Interviewer: The target is the bacterial ribosomal silencing factor RsfS: MRPKNLSKHIIKILSEKKAEDILLIDVRRVLSPYISYFVIATATSETHSRALIDEIKQKLKKKGIKTSHIEGYLYGHWILMDYIDVVVHIFLPEERKYYGLEDLWGDMPTYRFS

The starting nanobody, numbered sequentially, is: DVQLVESGGGLVQPGGSLRLSCAASGFTFSNYVMGWFRQAPGKEREFIGAISSSGGSTYYAVSEKGRFTISRDNSKNTLYLQMNSLRPEDTAVYYCAALLVPYKPFNPNSYGYWGQGTLVTVSS

Designer: All structures and binding effects here are inferred by computation rather than observed.

Interviewer: The first trial puts tyrosine in place of the binder's Ser52. Is predicted binding preserved?

Designer: No, it's greatly reduced. Ser52, in CDR2, rests against target Leu104, and with tyrosine no reliable binding arrangement emerges. The ring probably lacks room.

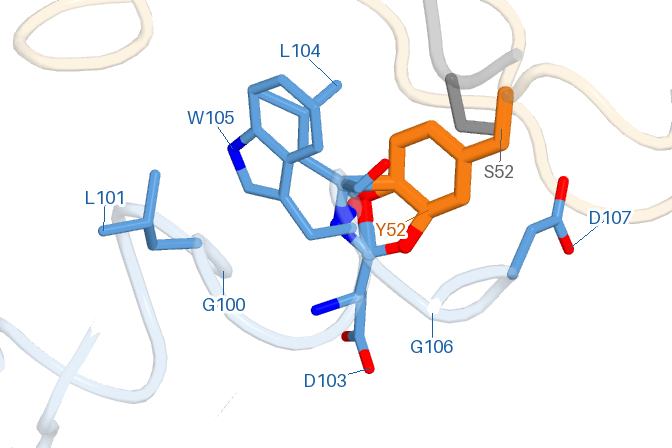
Tyrosine (orange) in place of Ser52 (gray), with target residues including Asp103, Leu104 and Asp107 in blue. Here and below, any dashes link polar atoms that lie close in one sampled model; the discussion ignores those that don't recur across predictions.

Interviewer: Does phenylalanine in place of Tyr103 enhance affinity?

Designer: No, predicted affinity is diminished. This CDR3 tyrosine contacts target Leu80 and hydrogen-bonds to target Asp82. Without its hydroxyl, the binder's placement becomes uncertain, suggesting that bond matters.

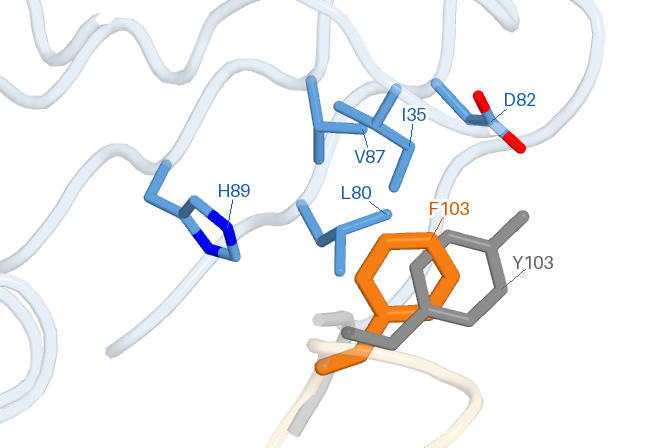
Phenylalanine in place of Tyr103, with target Leu80, Asp82 and Val87.

Interviewer: Would leucine in place of Tyr59 leave binding unaffected?

Designer: No, binding is expected to rise, and this becomes the working design. Either side chain at this CDR2 position lies against target Tyr99, while binder Lys104 gains contact with target Leu80. The smaller leucine may let the binder settle better.

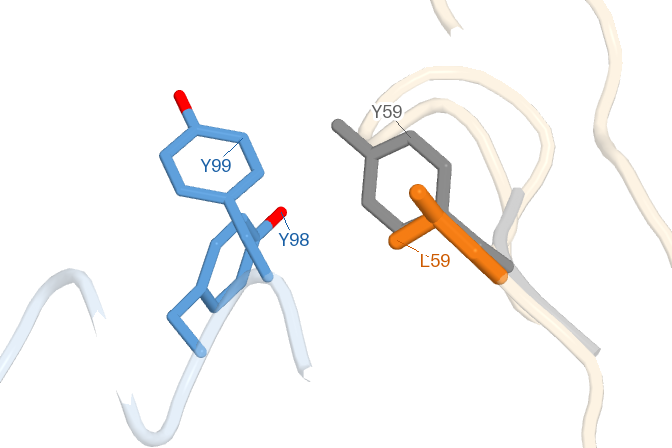
Leucine in place of Tyr59, with target Tyr98 and Tyr99.

Interviewer: Do isoleucine in place of Val33 and alanine in place of Val101 together make a weaker binder?

Designer: No, a stronger one in the predictions, so both stay. Ile33, in CDR1, keeps valine's contacts with target Leu104 and Trp105. Ala101, in CDR3, grazes target Ile35, where valine had no steady partner. Binder Tyr32 takes over from Asn31 against target Val30, and binder Tyr103 loosens from target Leu80. This trial can't divide the credit.

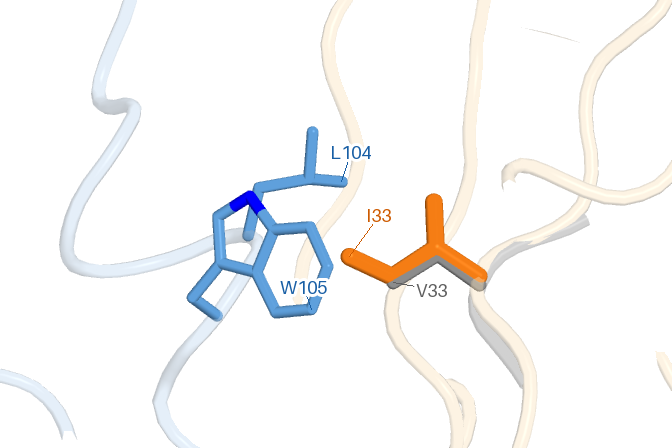
Isoleucine in place of Val33, with target Leu104 and Trp105.

Interviewer: Any binding benefit from isoleucine in place of Tyr103?

Designer: None. It's a predicted liability. The tyrosine now only skims target Leu80 and Asp82, and isoleucine skims target Glu71 and Leu80. Such faint contacts don't explain the loss.

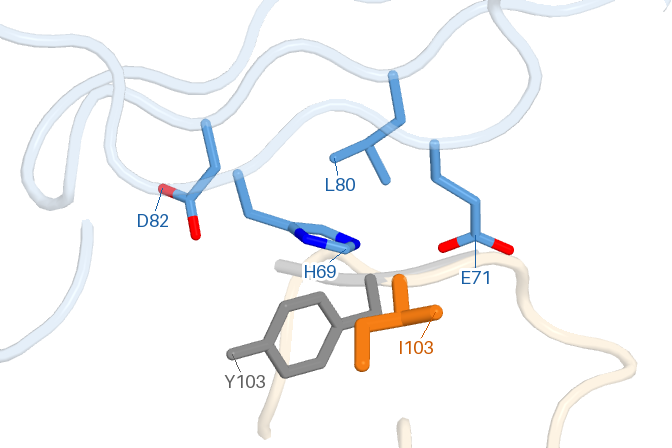
Isoleucine in place of Tyr103, with target Glu71, Leu80 and Asp82.

Interviewer: With tyrosine back in place of Leu59, is the variant a poorer binder than the working design?

Designer: Yes, poorer as modelled. Contact with target Tyr99 persists, but binder Lys104 loses contact with target Glu71. Leucine has now been favored in two backgrounds, and it stays.

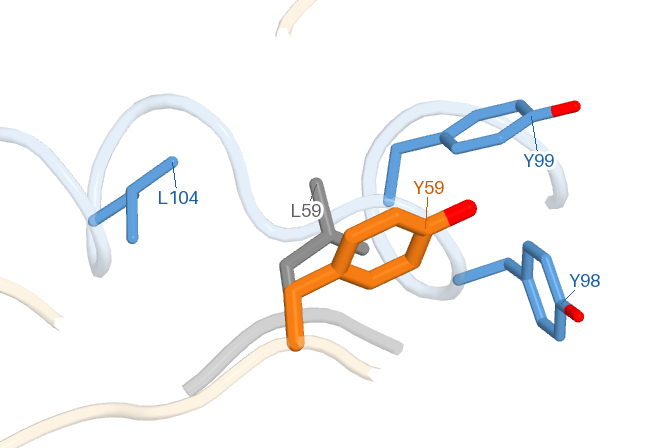
Tyrosine in place of Leu59, with target Tyr98, Tyr99 and Leu104.

Interviewer: Is binding preserved with glutamine in place of Ala50?

Designer: No, predicted binding falls sharply. This CDR2 alanine sits against target Leu104, and the variant finds no convincing placement. A longer, polar side chain probably fits badly in that snug, hydrophobic spot.

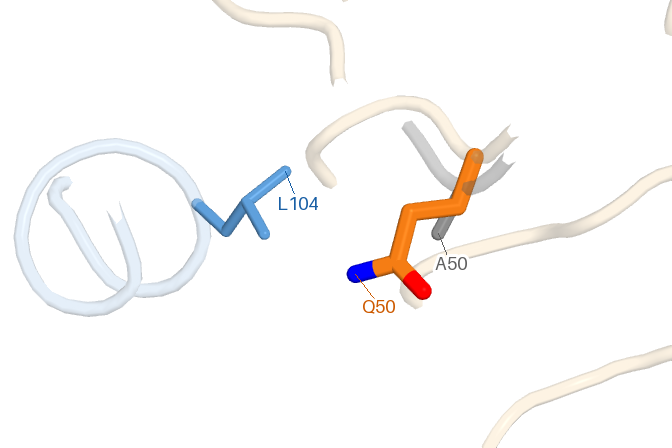
Glutamine in place of Ala50, with target Leu104.

Interviewer: Does asparagine in place of Ser53 enhance affinity over the working design?

Designer: No, computed affinity is diminished. In CDR2, Ser53 hydrogen-bonds to target Asp107 through both backbone and side chain. Asparagine keeps the backbone bond, but its side chain merely leans on the aspartate. The short hydroxyl seems better placed for that carboxylate.

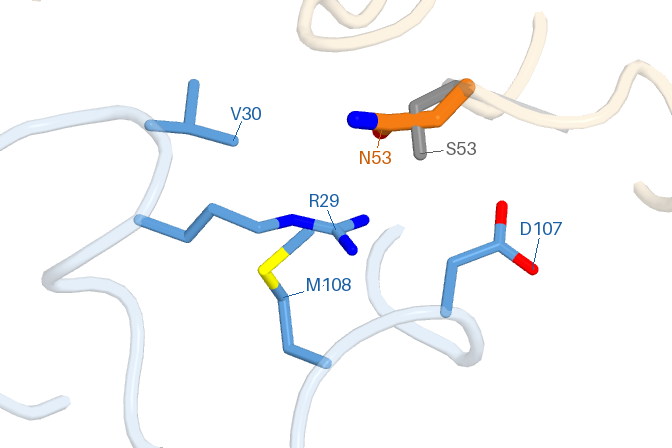
Asparagine in place of Ser53, with target Arg29, Asp107 and Met108.

Interviewer: Is it true that histidine in place of Asn31 would leave binding unaffected?

Designer: No, predicted binding rises, and the mutation is kept. The CDR1 asparagine only brushes target Arg29, Val30 and Met108, whereas histidine settles against that arginine. In CDR3, Pro102 gains a backbone hydrogen bond to target His89, and Tyr103 regains its hold on target Leu80 and Asp82, so the benefit may be partly indirect.

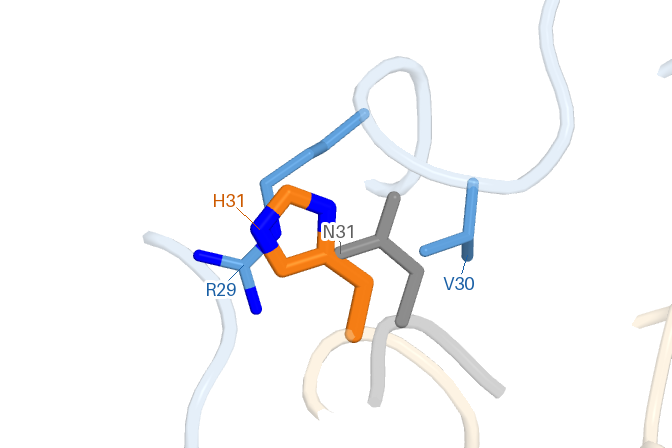
Histidine in place of Asn31, with target Arg29 and Val30.

Interviewer: Does arginine in place of Ser54 make this a weaker binder?

Designer: Yes, it's predicted to be weaker. Like its CDR2 neighbor, Ser54 bonds to target Asp107 through backbone and side chain. Arginine retains only the backbone bond and brings positive charge near target Arg29. Both the lost bond and repulsion could contribute.

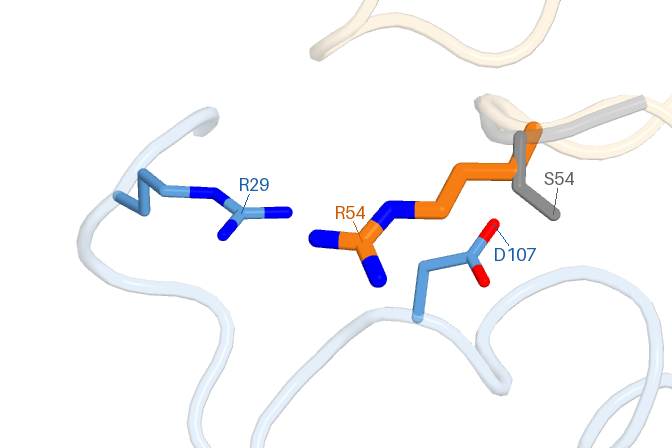
Arginine in place of Ser54, with target Arg29 and Asp107.

Interviewer: Any binding benefit from leucine in place of Ala101?

Designer: Yes, a predicted benefit, and it joins the working design. Alanine scarcely reaches target Leu31, Ile35 and Trp105, while leucine makes firm contact with that isoleucine. Its extra length plausibly covers more of this hydrophobic patch.

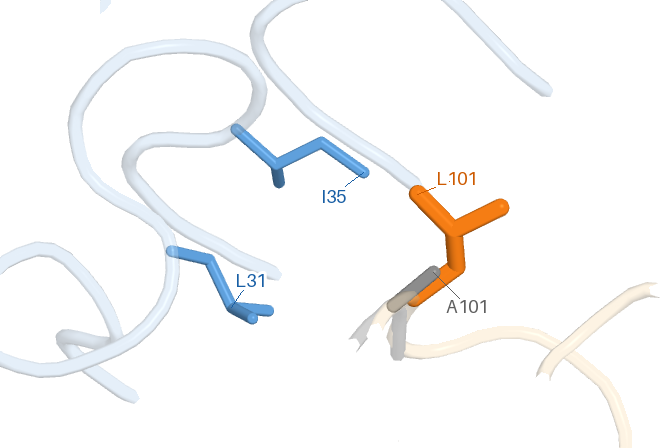
Leucine in place of Ala101, with target Leu31 and Ile35.

Interviewer: Is the variant with methionine in place of Pro102 a poorer binder?

Designer: Yes, far poorer as computed. Proline nestles among target Leu31, Ile35, Phe38, Val87 and Trp105, with its backbone bonded to target His89. Methionine just grazes target Leu31, and binder Leu101, Tyr103 and Lys104 each lose contact. The compact, rigid ring probably both fills the pocket and shapes CDR3.

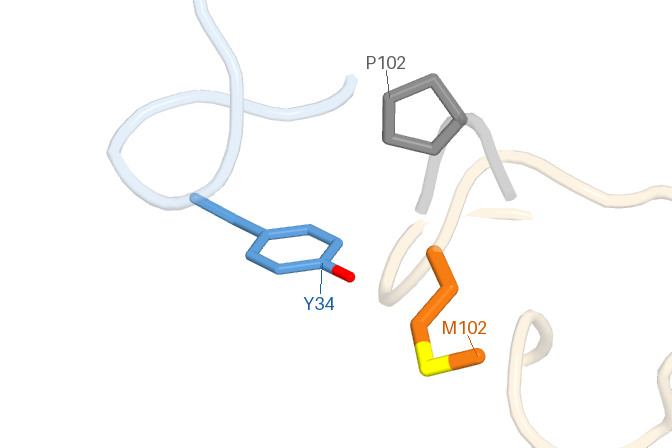
Methionine in place of Pro102, with target Tyr34 and the working design overlaid on the variant's pose.

Interviewer: Is binding preserved with phenylalanine in place of Ala50 and alanine in place of Tyr103?

Designer: No, predicted binding is greatly reduced. Before, Ala50 meets target Leu104, and Tyr103 engages target Leu80, Asp82 and Val87. Afterward, the complex can't be modelled reliably. Crowding at one site, a gap at the other, or both could be responsible.

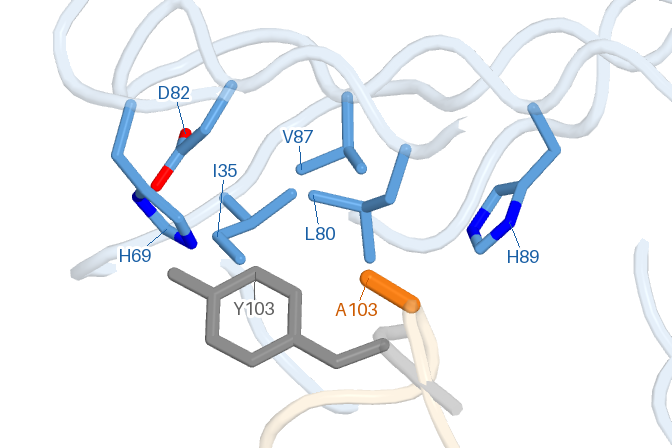
Alanine in place of Tyr103, overlaid on the working design's pose, with target Leu80, Asp82 and Val87.

Interviewer: Does valine in place of Ile33, with leucine in place of Phe106, enhance affinity?

Designer: No, expected affinity is much diminished. Valine still meets target Leu104 and Trp105. In CDR3, Phe106 spans target Trp78 and Tyr99, but leucine reaches only the tyrosine. Losing that aromatic pairing may matter, though neither mutation is tested alone.

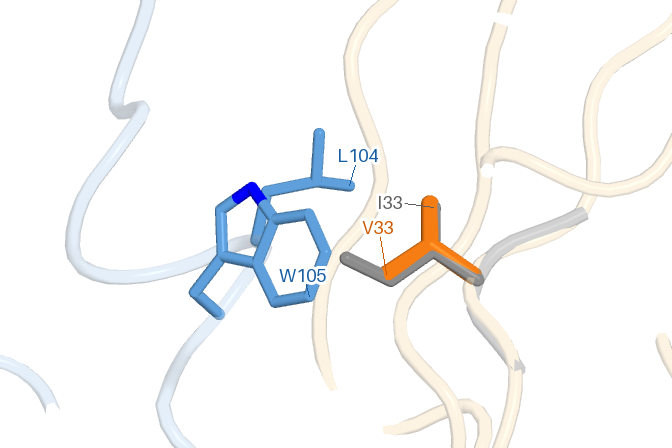
Valine in place of Ile33, with target Leu104 and Trp105.

Interviewer: Would proline in place of Lys104 leave binding unaffected?

Designer: No, predicted binding drops steeply. Lysine lies along target Trp78 and Leu80 and hydrogen-bonds to the tryptophan's backbone. Proline keeps only the packing against that tryptophan, and binder Leu101, Pro102 and Pro105 each lose contact. Its constrained backbone may distort CDR3.

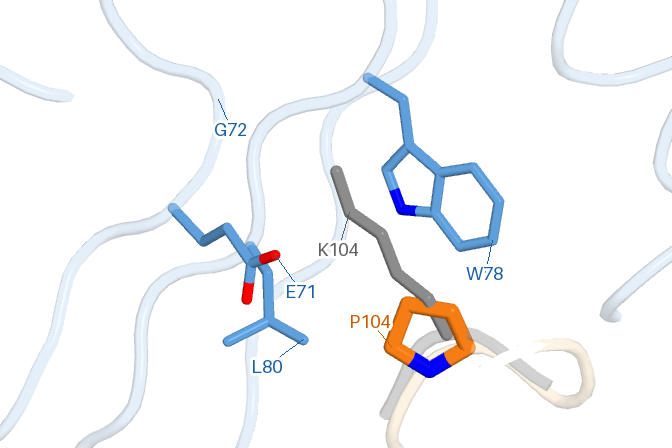
Proline in place of Lys104, with target Glu71, Trp78 and Leu80.

Interviewer: Does valine in place of Pro102 make a weaker binder?

Designer: Yes, much weaker in the predictions. Of proline's partners, valine retains only target Ile35 and Val87. Binder Leu101 also loses target Ile35, and binder Tyr103 loses target Asp82. As with methionine, being hydrophobic apparently isn't enough.

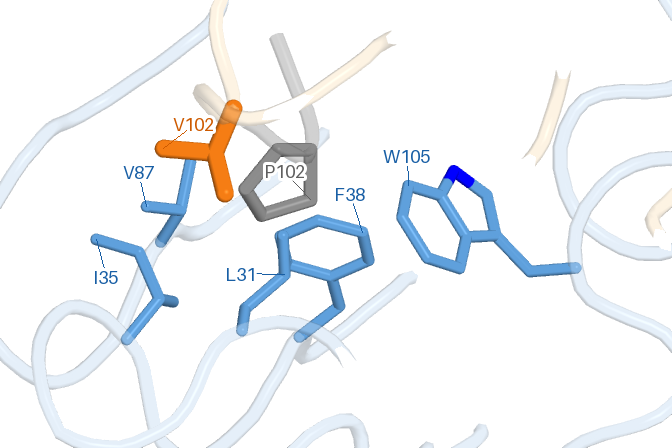
Valine in place of Pro102, with target Leu31, Ile35, Phe38, Val87 and Trp105.

Interviewer: Which design comes out best overall?

Designer: The one carrying His31, Ile33, Leu59 and Leu101, predicted to bind far better than the start: DVQLVESGGGLVQPGGSLRLSCAASGFTFSHYIMGWFRQAPGKEREFIGAISSSGGSTLYAVSEKGRFTISRDNSKNTLYLQMNSLRPEDTAVYYCAALLLPYKPFNPNSYGYWGQGTLVTVSS

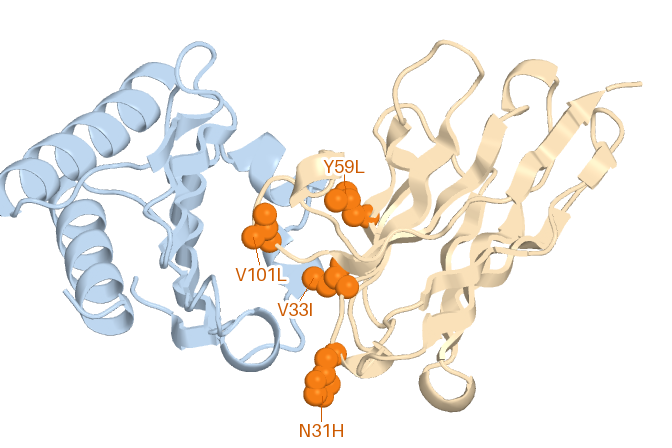
The final complex, with the target pale blue, the binder pale orange and side chains that differ from the start as orange spheres.

Interviewer: What does this target want from a binder?

Designer: The predictions favor a CDR3 with proline at 102 in the target's hydrophobic pocket, leucine at 101 against target Ile35, and tyrosine at 103 offering its hydroxyl to target Asp82. Lysine at 104 suits target Trp78, as does, less certainly, phenylalanine at 106.

In CDR2, they favor small residues at 50 and 52 against target Leu104, serines at 53 and 54 to bond with target Asp107, and leucine over tyrosine at 59. In CDR1, hydrophobic Ile33 covers target Leu104 and Trp105. Histidine is preferred at 31, although its contact with target Arg29 isn't a steady feature of the final model.

They argue against bulk beside target Leu104, arginine near target Arg29, replacing the binder's Pro102, or adding a proline at 104.